Biochemist: This site mixes greasy methionines and aromatic rings with polar and charged side chains, so a binder must cover the former without stranding the latter. What are the molecules?

Structural biologist: The target is an HPt domain-containing protein from a Chloroflexota bacterium, possibly just one domain of it. The binder is a nanobody, numbered sequentially rather than by an antibody scheme. All structures and binding changes here are computed, and none is confirmed by measurement.

Biochemist: The target sequence is: MYVFNISIRVLDNYILRVGILQSMDDFDVEEWAEMQTKYVTHIISEIPKIKAALNSKDYEGLRIFGHNIKGSGGMYGFDDVTDVGFKMESLAKAEDFNSLEAVVGELETIINAKNCK

The starting nanobody is: QVQLQESGGGLVQAGGSLRLSCAASGSSFRIFYMDWDRQAPGKQRELVATIDAYGRTDYADSVKGRFTISRDNAKNTVYLQMNSLKPEDTAVYYCNALVMTREFPMPQYWGQGTQVTVSS

In silico complex, binder last:
């Protein structure tokens, strides 16, 4: 038994289930899969806007998007999206264009891989 | 489908305190984060404080040590405790939230704003 790892996972699940401010019944398995698909599709649809923000050096727009996927990714079970959100938010604050370009590419790669079900 | 209602703003002397509240109402939603932003006349809106579903908080440098964000999940309410207020804290304060609804995976909602005025 992974006592420490199990405890971390239980704590993470507890945080997700309790959430901050909620009024929603639990999803069944199919409803949850549909919501995860809607999330992935939504992020894909935002990629052109994110690329446009990068090309125009709209660092505040990138910071906000990073903030949003940091907050939402892990709640949908996509910890890699949350990790990209942390990077994007931090690099946008630093106005680091080249690193942001790489992170936008990373987001596109991981989110497109989730679209293949 | 989600409404955010701020309250607790007003006029206060410098050095005083106020507590802002942001109550979330509606059906079929789950909050990913709640932010407090502020906008002073002629200035851009700025993020003041954030709290997310993991309980992580962060603050603008100008308010660190003076402002505290907290939550009451039973009341679907987030608070901003503002201590040691300065005239430069005068602004309209907005709460906003990124949420999950059954219809859309990450809609964002904004409150109407509450005025905070700090007199010298």
């Amino acid at each position: 038994m992974y006592v420490f790892n199990i405890s971390i996972r239980v704590l993470d699940n507890y945080i997700l289930r309790v959430g901050i401010l909620q009024s929603m019944d639990d999803f069944d398995v199919e409803e949850w899969a549909e919501m995860q698909t809607k999330y992935v599709t939504h992020i894909i649809s935002e990629i052109p806007k994110i690329k446009a923000a990068l090309n125009s050096k709209d660092y505040e727009g990138l910071r906000i998007f990073g903030h949003n996927i940091k907050g939402s990714g892990g709640m949908y079970g996509f910890d890699d999206v949350t990790d990209v959100g942390f990077k994007m938010e931090s690099l946008a604050k630093a106005e680091d264009f080249n690193s942001l370009e790489a992170v936008v590419g990373e987001l596109e790669t991981i989110i497109n891989a989730k679209n293949c079900k | 489908q989600v409404q955010l209602q701020e309250s607790g703003g007003g006029l206060v002397q410098a050095g005083g305190s106020l507590r802002l509240s942001c109550a979330a109402s509606g059906s079929s939603f789950r909050i990913f984060y709640m932010d407090w932003d502020r906008q002073a006349p002629g200035k851009q809106r700025e993020l003041v404080a954030t709290i997310d579903a993991y309980g992580r908080t962060d603050y603008a440098d100008s308010v660190k040590g003076r402002f505290t964000i907290s939550r009451d999940n039973a009341k679907n309410t987030v608070y901003l405790q503002m201590n040691s207020l300065k005239p430069e804290d005068t602004a309209v304060y907005y709460c906003n939230a990124l949420v999950m609804t059954r219809e859309f995976p990450m809609p964002q909602y904004w409150g109407q704003g509450t005025q905070v005025t700090v007199s010298s």

The best design so far is our reference. Could Leu98Met with Thr101Glu give it a tighter hold?

Structural biologist: No, the predicted hold is looser. In CDR3, Met98 meets the target's Asn68 as leucine does, and position 101 still only grazes its Met35. CDR1 loses packing on target Leu21 and Gln22, though neither mutation can be singled out.

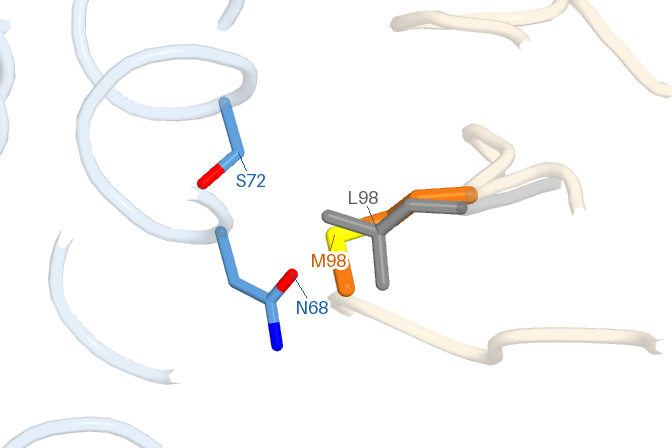
Leu98Met near target Asn68 and Ser72, with the old side chain gray, the new one orange and target residues blue. Throughout, dashed lines are the polar contacts of just the one model drawn; the discussion ignores those that don't recur across predictions.

Biochemist: Is Phe29Leu with Pro105Asp a gain, a loss or neutral?

Structural biologist: A predicted loss. Phe29 in CDR1 lies against target Gln22 and Ser23, with a backbone hydrogen bond to the latter, and leucine keeps none of this. Asp105 in CDR3 also loses proline's light touch on target His42.

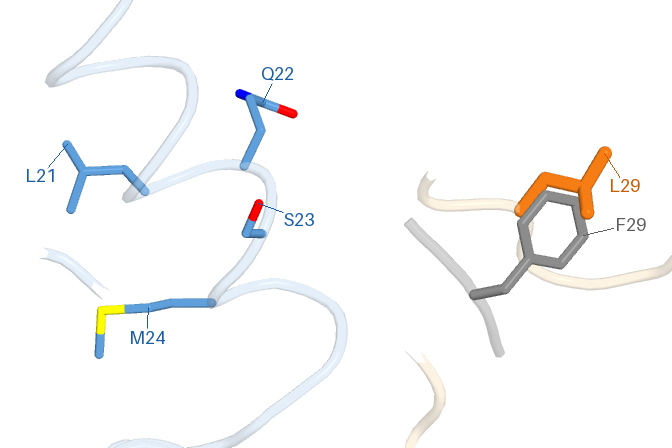
Phe29Leu with target Leu21, Gln22, Ser23 and Met24.

Biochemist: What would you expect from Ser28Glu with Arg56Tyr?

Structural biologist: Probably stronger binding, so both enter the reference. Glu28 in CDR1 forms a backbone hydrogen bond with target Ser23, which serine only brushes. Tyr56 in CDR2 gives up arginine's contact with target Phe86. This round cannot divide the credit.

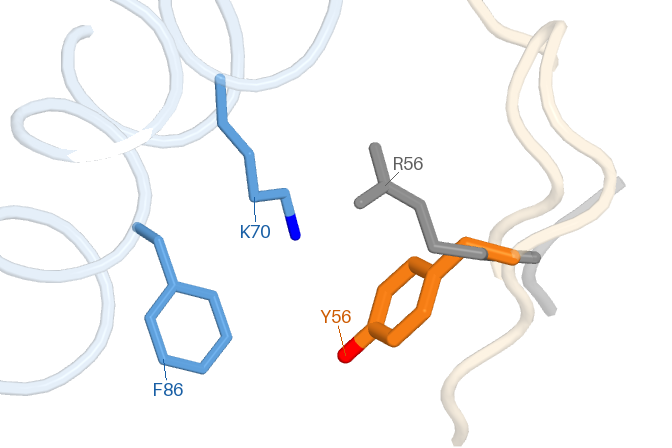
Arg56Tyr with target Lys70 and Phe86.

Biochemist: Would swapping the reference for its Tyr56Arg variant improve our hit?

Structural biologist: No, it is a large predicted setback. With Glu28 retained, this isolates a preference for tyrosine at 56. Neither side chain has a steady target contact here, so direct contacts don't explain it.

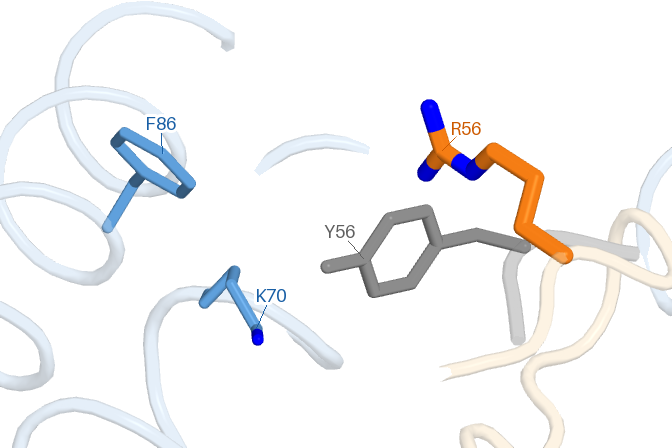
Tyr56Arg with target Lys70 and Phe86.

Biochemist: Gly26Ser with Arg30Lys in CDR1: good idea or bad?

Structural biologist: Neither, really. Predicted binding holds steady, and the reference stays. Lysine preserves arginine's salt bridge to target Asp26, while losing its contacts with target Asp25 and Phe27. Ser26 drops a faint touch on target Ser23. Keeping the positive charge may be enough.

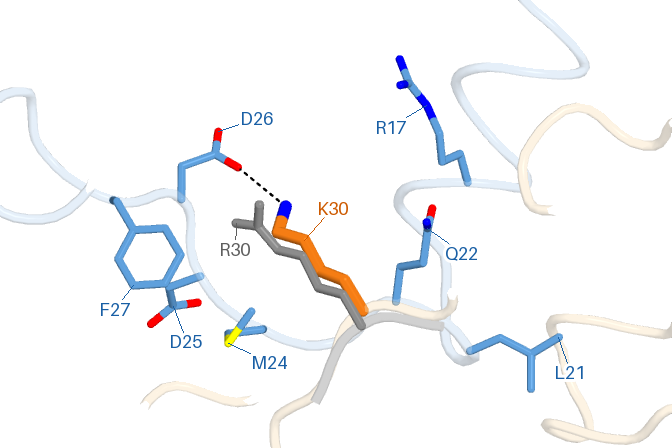
Arg30Lys with target Gln22, Met24, Asp25, Asp26 and Phe27.

Biochemist: What happens to affinity with Phe104His?

Structural biologist: Predicted affinity rises, and His104 joins the reference. This CDR3 position trades a glancing contact with target Met35 for one with target His42. A more polar ring may suit a largely unburied spot, but the contacts say little.

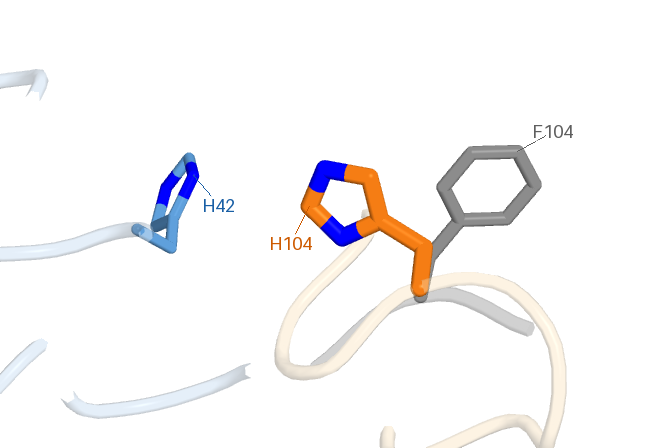
Phe104His beside target His42.

Biochemist: Could Phe32Ser with Tyr54Phe tighten the hold?

Structural biologist: No, the modelled hold is far looser. Phe32 in CDR1 covers target Gly71, Ser72, Met75 and Tyr76, where small residues leave room for a ring beside hydrophobic neighbors. Serine hardly reaches that surface. Phe54 in CDR2 keeps target Met75 and finds new partners, including target Ile20, but the binder shifts. I suspect the missing ring at 32.

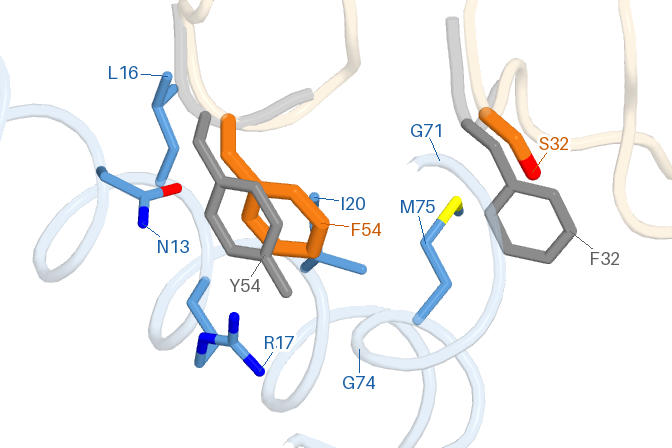
Tyr54Phe and Phe32Ser with target Leu16, Arg17, Ile20, Gly71, Gly74 and Met75.

Biochemist: How would you label Asp52Pro?

Structural biologist: Neutral in the prediction, so it is not kept. Neither residue at this CDR2 position engages the target steadily, which may explain the tolerance.

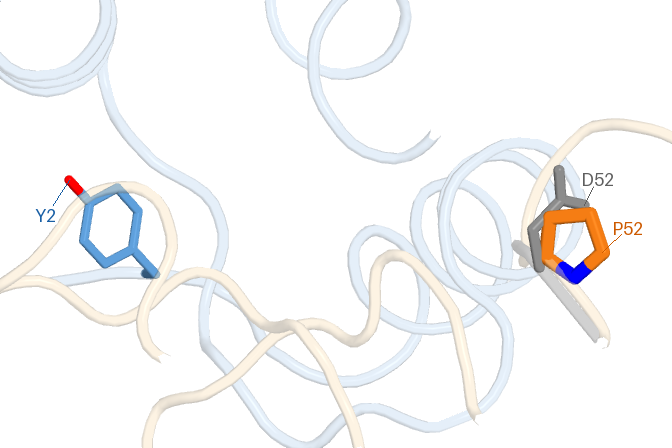
Asp52Pro with target Tyr2.

Biochemist: What should Phe29Tyr with Met100Glu do to binding?

Structural biologist: Probably weaken it greatly. Met100 in CDR3 nestles among target Phe27, Trp32, Met35 and Tyr76. Glutamate retains only Tyr76 and pairs with target Arg17 as the pose moves. A carboxylate plausibly suits that greasy cluster poorly, but Tyr29 also loses its grip on target Gln22 and Ser23.

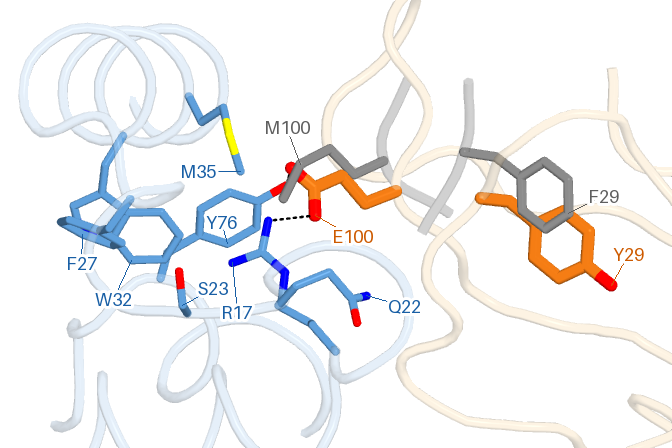
Met100Glu and Phe29Tyr with target Arg17, Gln22, Ser23, Phe27, Trp32, Met35 and Tyr76.

Biochemist: Would Phe32Asn with Tyr33Gln improve on the reference?

Structural biologist: No, a predicted setback. Asn32 touches target Ser72 and Met75 but lets go of Gly71 and Tyr76. Gln33 hydrogen-bonds to target His67, whereas tyrosine bonds to Asn68. The amides seem to replace these CDR1 rings only in part.

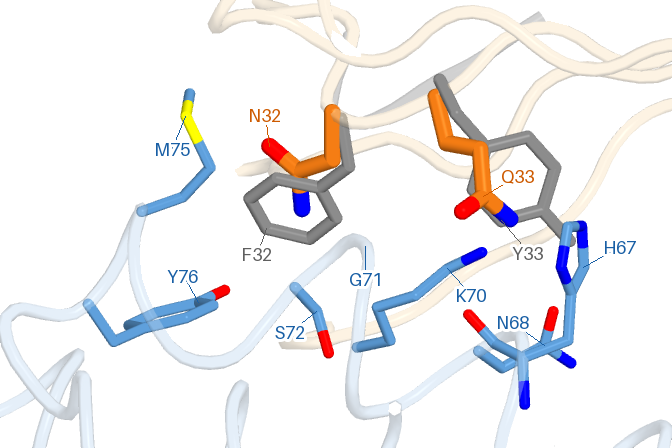
Phe32Asn and Tyr33Gln with target His67, Asn68, Gly71, Ser72, Met75 and Tyr76.

Biochemist: Is Ser27Leu with Glu103Arg a good idea?

Structural biologist: A bad one, as predicted binding drops sharply. Ser27 in CDR1 only skims target Ser23, and Glu103 in CDR3 has no steady partner, so the old contacts offer no explanation. The variant cannot be placed reliably on the target, leaving its contacts unknown.

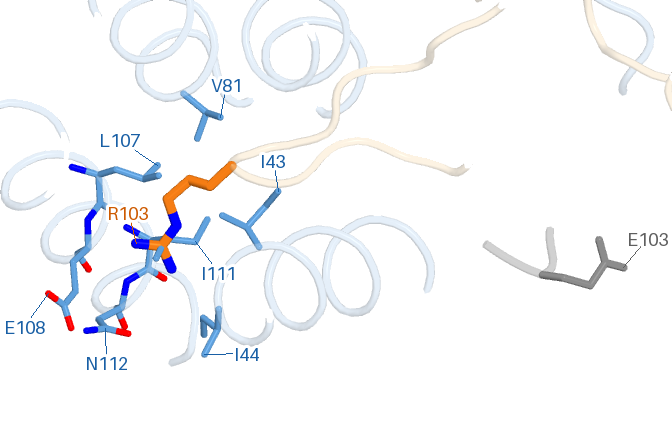
Glu103Arg, with the variant laid onto the earlier design's pose, near target Ile43, Ile44, Leu107, Glu108 and Ile111.

Biochemist: How does affinity respond to Phe29Tyr with Leu98Phe?

Structural biologist: Computed affinity falls steeply. Tyr29 again loses target Gln22 and Ser23. Phe98 extends beyond target Asn68 to Gly71 and Ser72, just as the binder's Phe32 loses those residues, so the rings may compete for one surface.

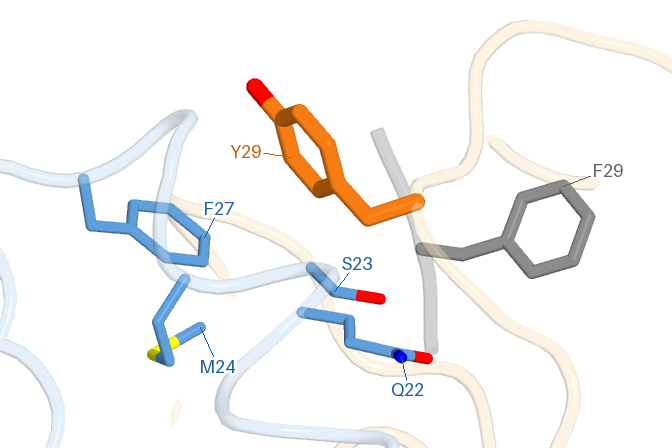
Phe29Tyr with target Gln22, Ser23, Met24 and Phe27.

Biochemist: Could Thr50Ile give a firmer hold?

Structural biologist: No, a much looser one is predicted. Both residues at this CDR2 position rest against target His67, but CDR1's backbone bonds to target Ser23 vanish. Extra bulk or the missing hydroxyl may disturb the seating, though the local contact doesn't show it.

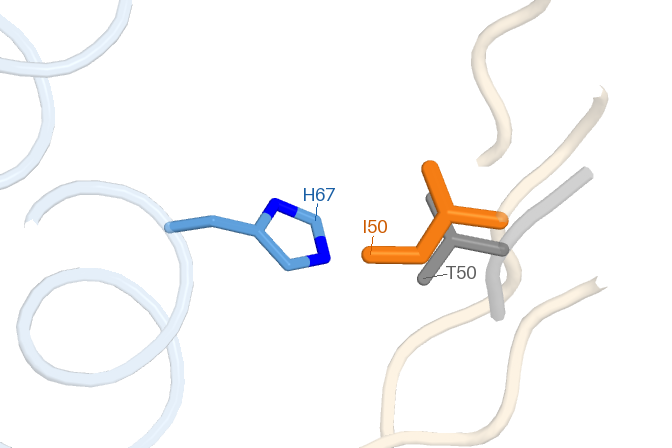
Thr50Ile beside target His67.

Biochemist: Gain, loss or neutral for Met34Trp with Arg102Asn?

Structural biologist: A large predicted loss, with a shifted pose. Trp34 in CDR1 loses methionine's contact with target Leu21. Asn102 in CDR3 keeps a backbone hydrogen bond to target Lys38, but lacks arginine's packing on target Phe27 and its salt bridge to Glu31. Either mutation could be responsible.

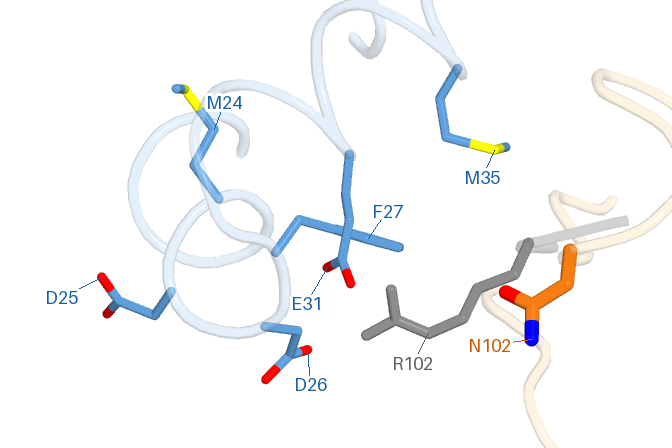
Arg102Asn with target Met24, Asp25, Asp26, Phe27, Glu31 and Met35.

Biochemist: What do you expect of Arg102Met alone?

Structural biologist: Probably weaker binding. Methionine still reaches target Phe27, but the links to target Glu31 and Lys38 disappear. Arginine's length and charge together seem to suit this acidic stretch.

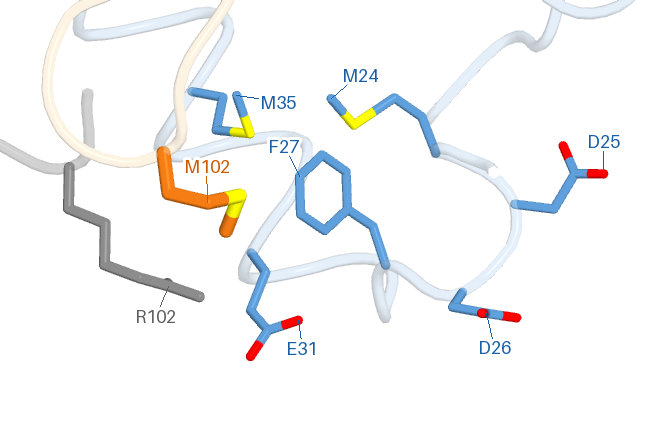
Arg102Met with target Asp25, Asp26, Phe27 and Glu31.

Biochemist: Would switching to Ile51Tyr with Tyr54Pro improve our hit?

Structural biologist: Yes, a predicted improvement, and both enter the reference. Position 51 has no steady target contact before or after. Pro54 keeps target Met75 and gives up Leu16, while the binder's Phe29 loses contacts too. The contacts don't explain the gain, although proline might stiffen CDR2 usefully.

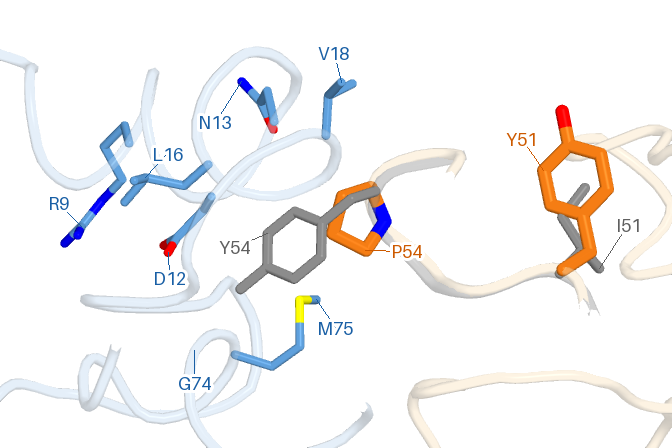
Tyr54Pro and Ile51Tyr with target Asn13, Leu16, Gly74 and Met75.

Biochemist: Arg30Pro with Thr50Asn: good or bad?

Structural biologist: Bad, with a large predicted drop. Pro30 meets target Ile20 instead of Met24, and Asn50 stays on target His67. The pose changes, and the binder's Ala53 and Pro54 leave target Met75. Proline may distort CDR1, but this round cannot separate the mutations.

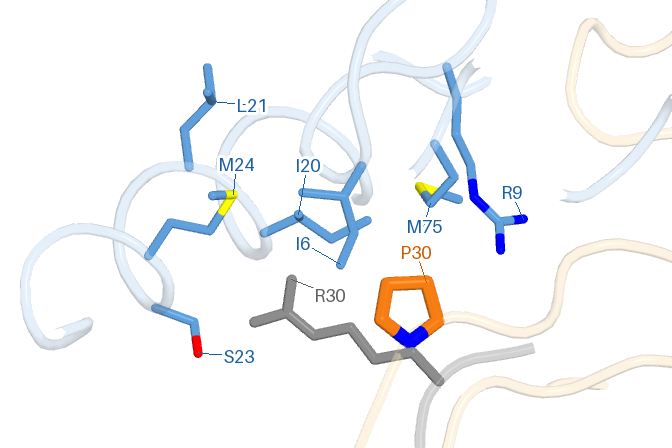
Arg30Pro with target Ile20, Leu21, Ser23, Met24 and Met75.

Biochemist: What do Phe32Trp and Met100Ala together do to affinity?

Structural biologist: Predicted affinity falls a long way, and the binder shifts. Its new tryptophan keeps target Ser72, Met75 and Tyr76 but loses Gly71. Alanine merely grazes target Tyr76, abandoning methionine's other partners, target Met24, Phe27, Trp32 and Met35. That uncovered cluster is a likely cost.

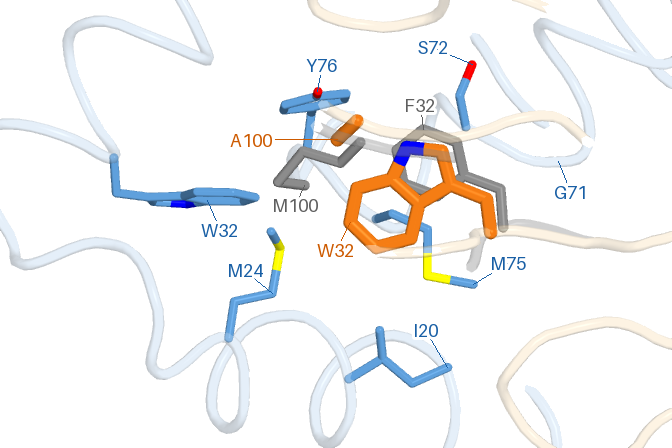
Phe32Trp and Met100Ala with target Met24, Trp32, Gly71, Ser72, Met75 and Tyr76.

Biochemist: Could Phe32Leu with Leu98Asn strengthen the hold?

Structural biologist: No, the predicted hold is far looser. Leu32 keeps target Met75 and Tyr76 but misses Gly71 and Ser72, suggesting that shape matters as well as greasiness. Asn98 loses target Asn68, and the altered pose brings the binder's Asp58 near the like charge of target Glu89.

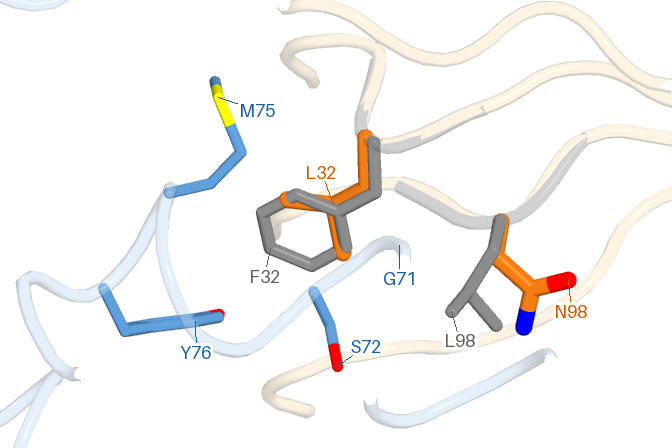
Phe32Leu and Leu98Asn, with the old binder laid onto the new pose, near target Gly71, Ser72, Met75 and Tyr76.

Biochemist: Which design is best overall?

Structural biologist: The one carrying Ser28Glu, Ile51Tyr, Tyr54Pro, Arg56Tyr and Phe104His. It is predicted to bind far better than the start, with a confidently modelled interface.

Its sequence is: QVQLQESGGGLVQAGGSLRLSCAASGSEFRIFYMDWDRQAPGKQRELVATYDAPGYTDYADSVKGRFTISRDNAKNTVYLQMNSLKPEDTAVYYCNALVMTREHPMPQYWGQGTQVTVSS

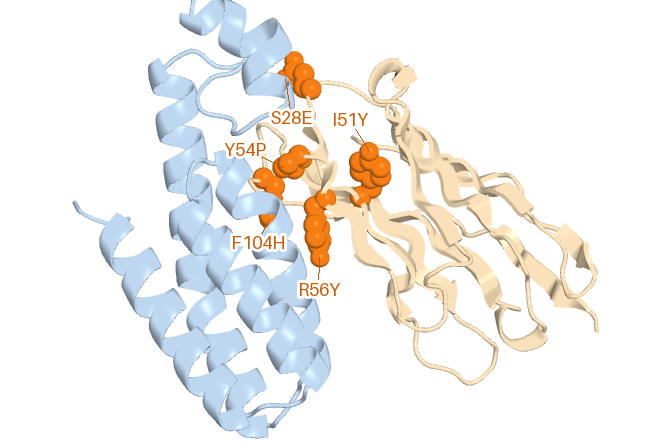
The whole final complex, with the target pale blue, the binder pale orange and side chains that differ from the start as orange spheres.

Biochemist: So what does this target want from a binder?

Structural biologist: The predictions favor a flat phenylalanine ring at 32 over target Gly71, Ser72, Met75 and Tyr76, and a long, flexible hydrophobe, Met100, in the cluster around target Phe27 and Trp32. Replacements at both come only in paired mutations, so that reading is an inference.

Around the target's polar His67 and Asn68, they favor hydrogen bonds from the binder's Tyr33 and Asp35, with compact packing from Thr50 and Leu98. The binder's Ala53 and Pro54 cover target Met75, its Pro105 and Met106 lie against target Tyr39 and His42, and its Arg30 meets target Met24. Arginine is preferred at 102, even though its salt bridge is absent from the final model. Tyr56 and His104 are favored despite little direct contact.

The predictions argue against shrinking or charging the hydrophobic anchors, adding bulk at 50 or 98, and returning arginine to 56. They also caution against trusting a new salt bridge when the binder shifts and loses its packing.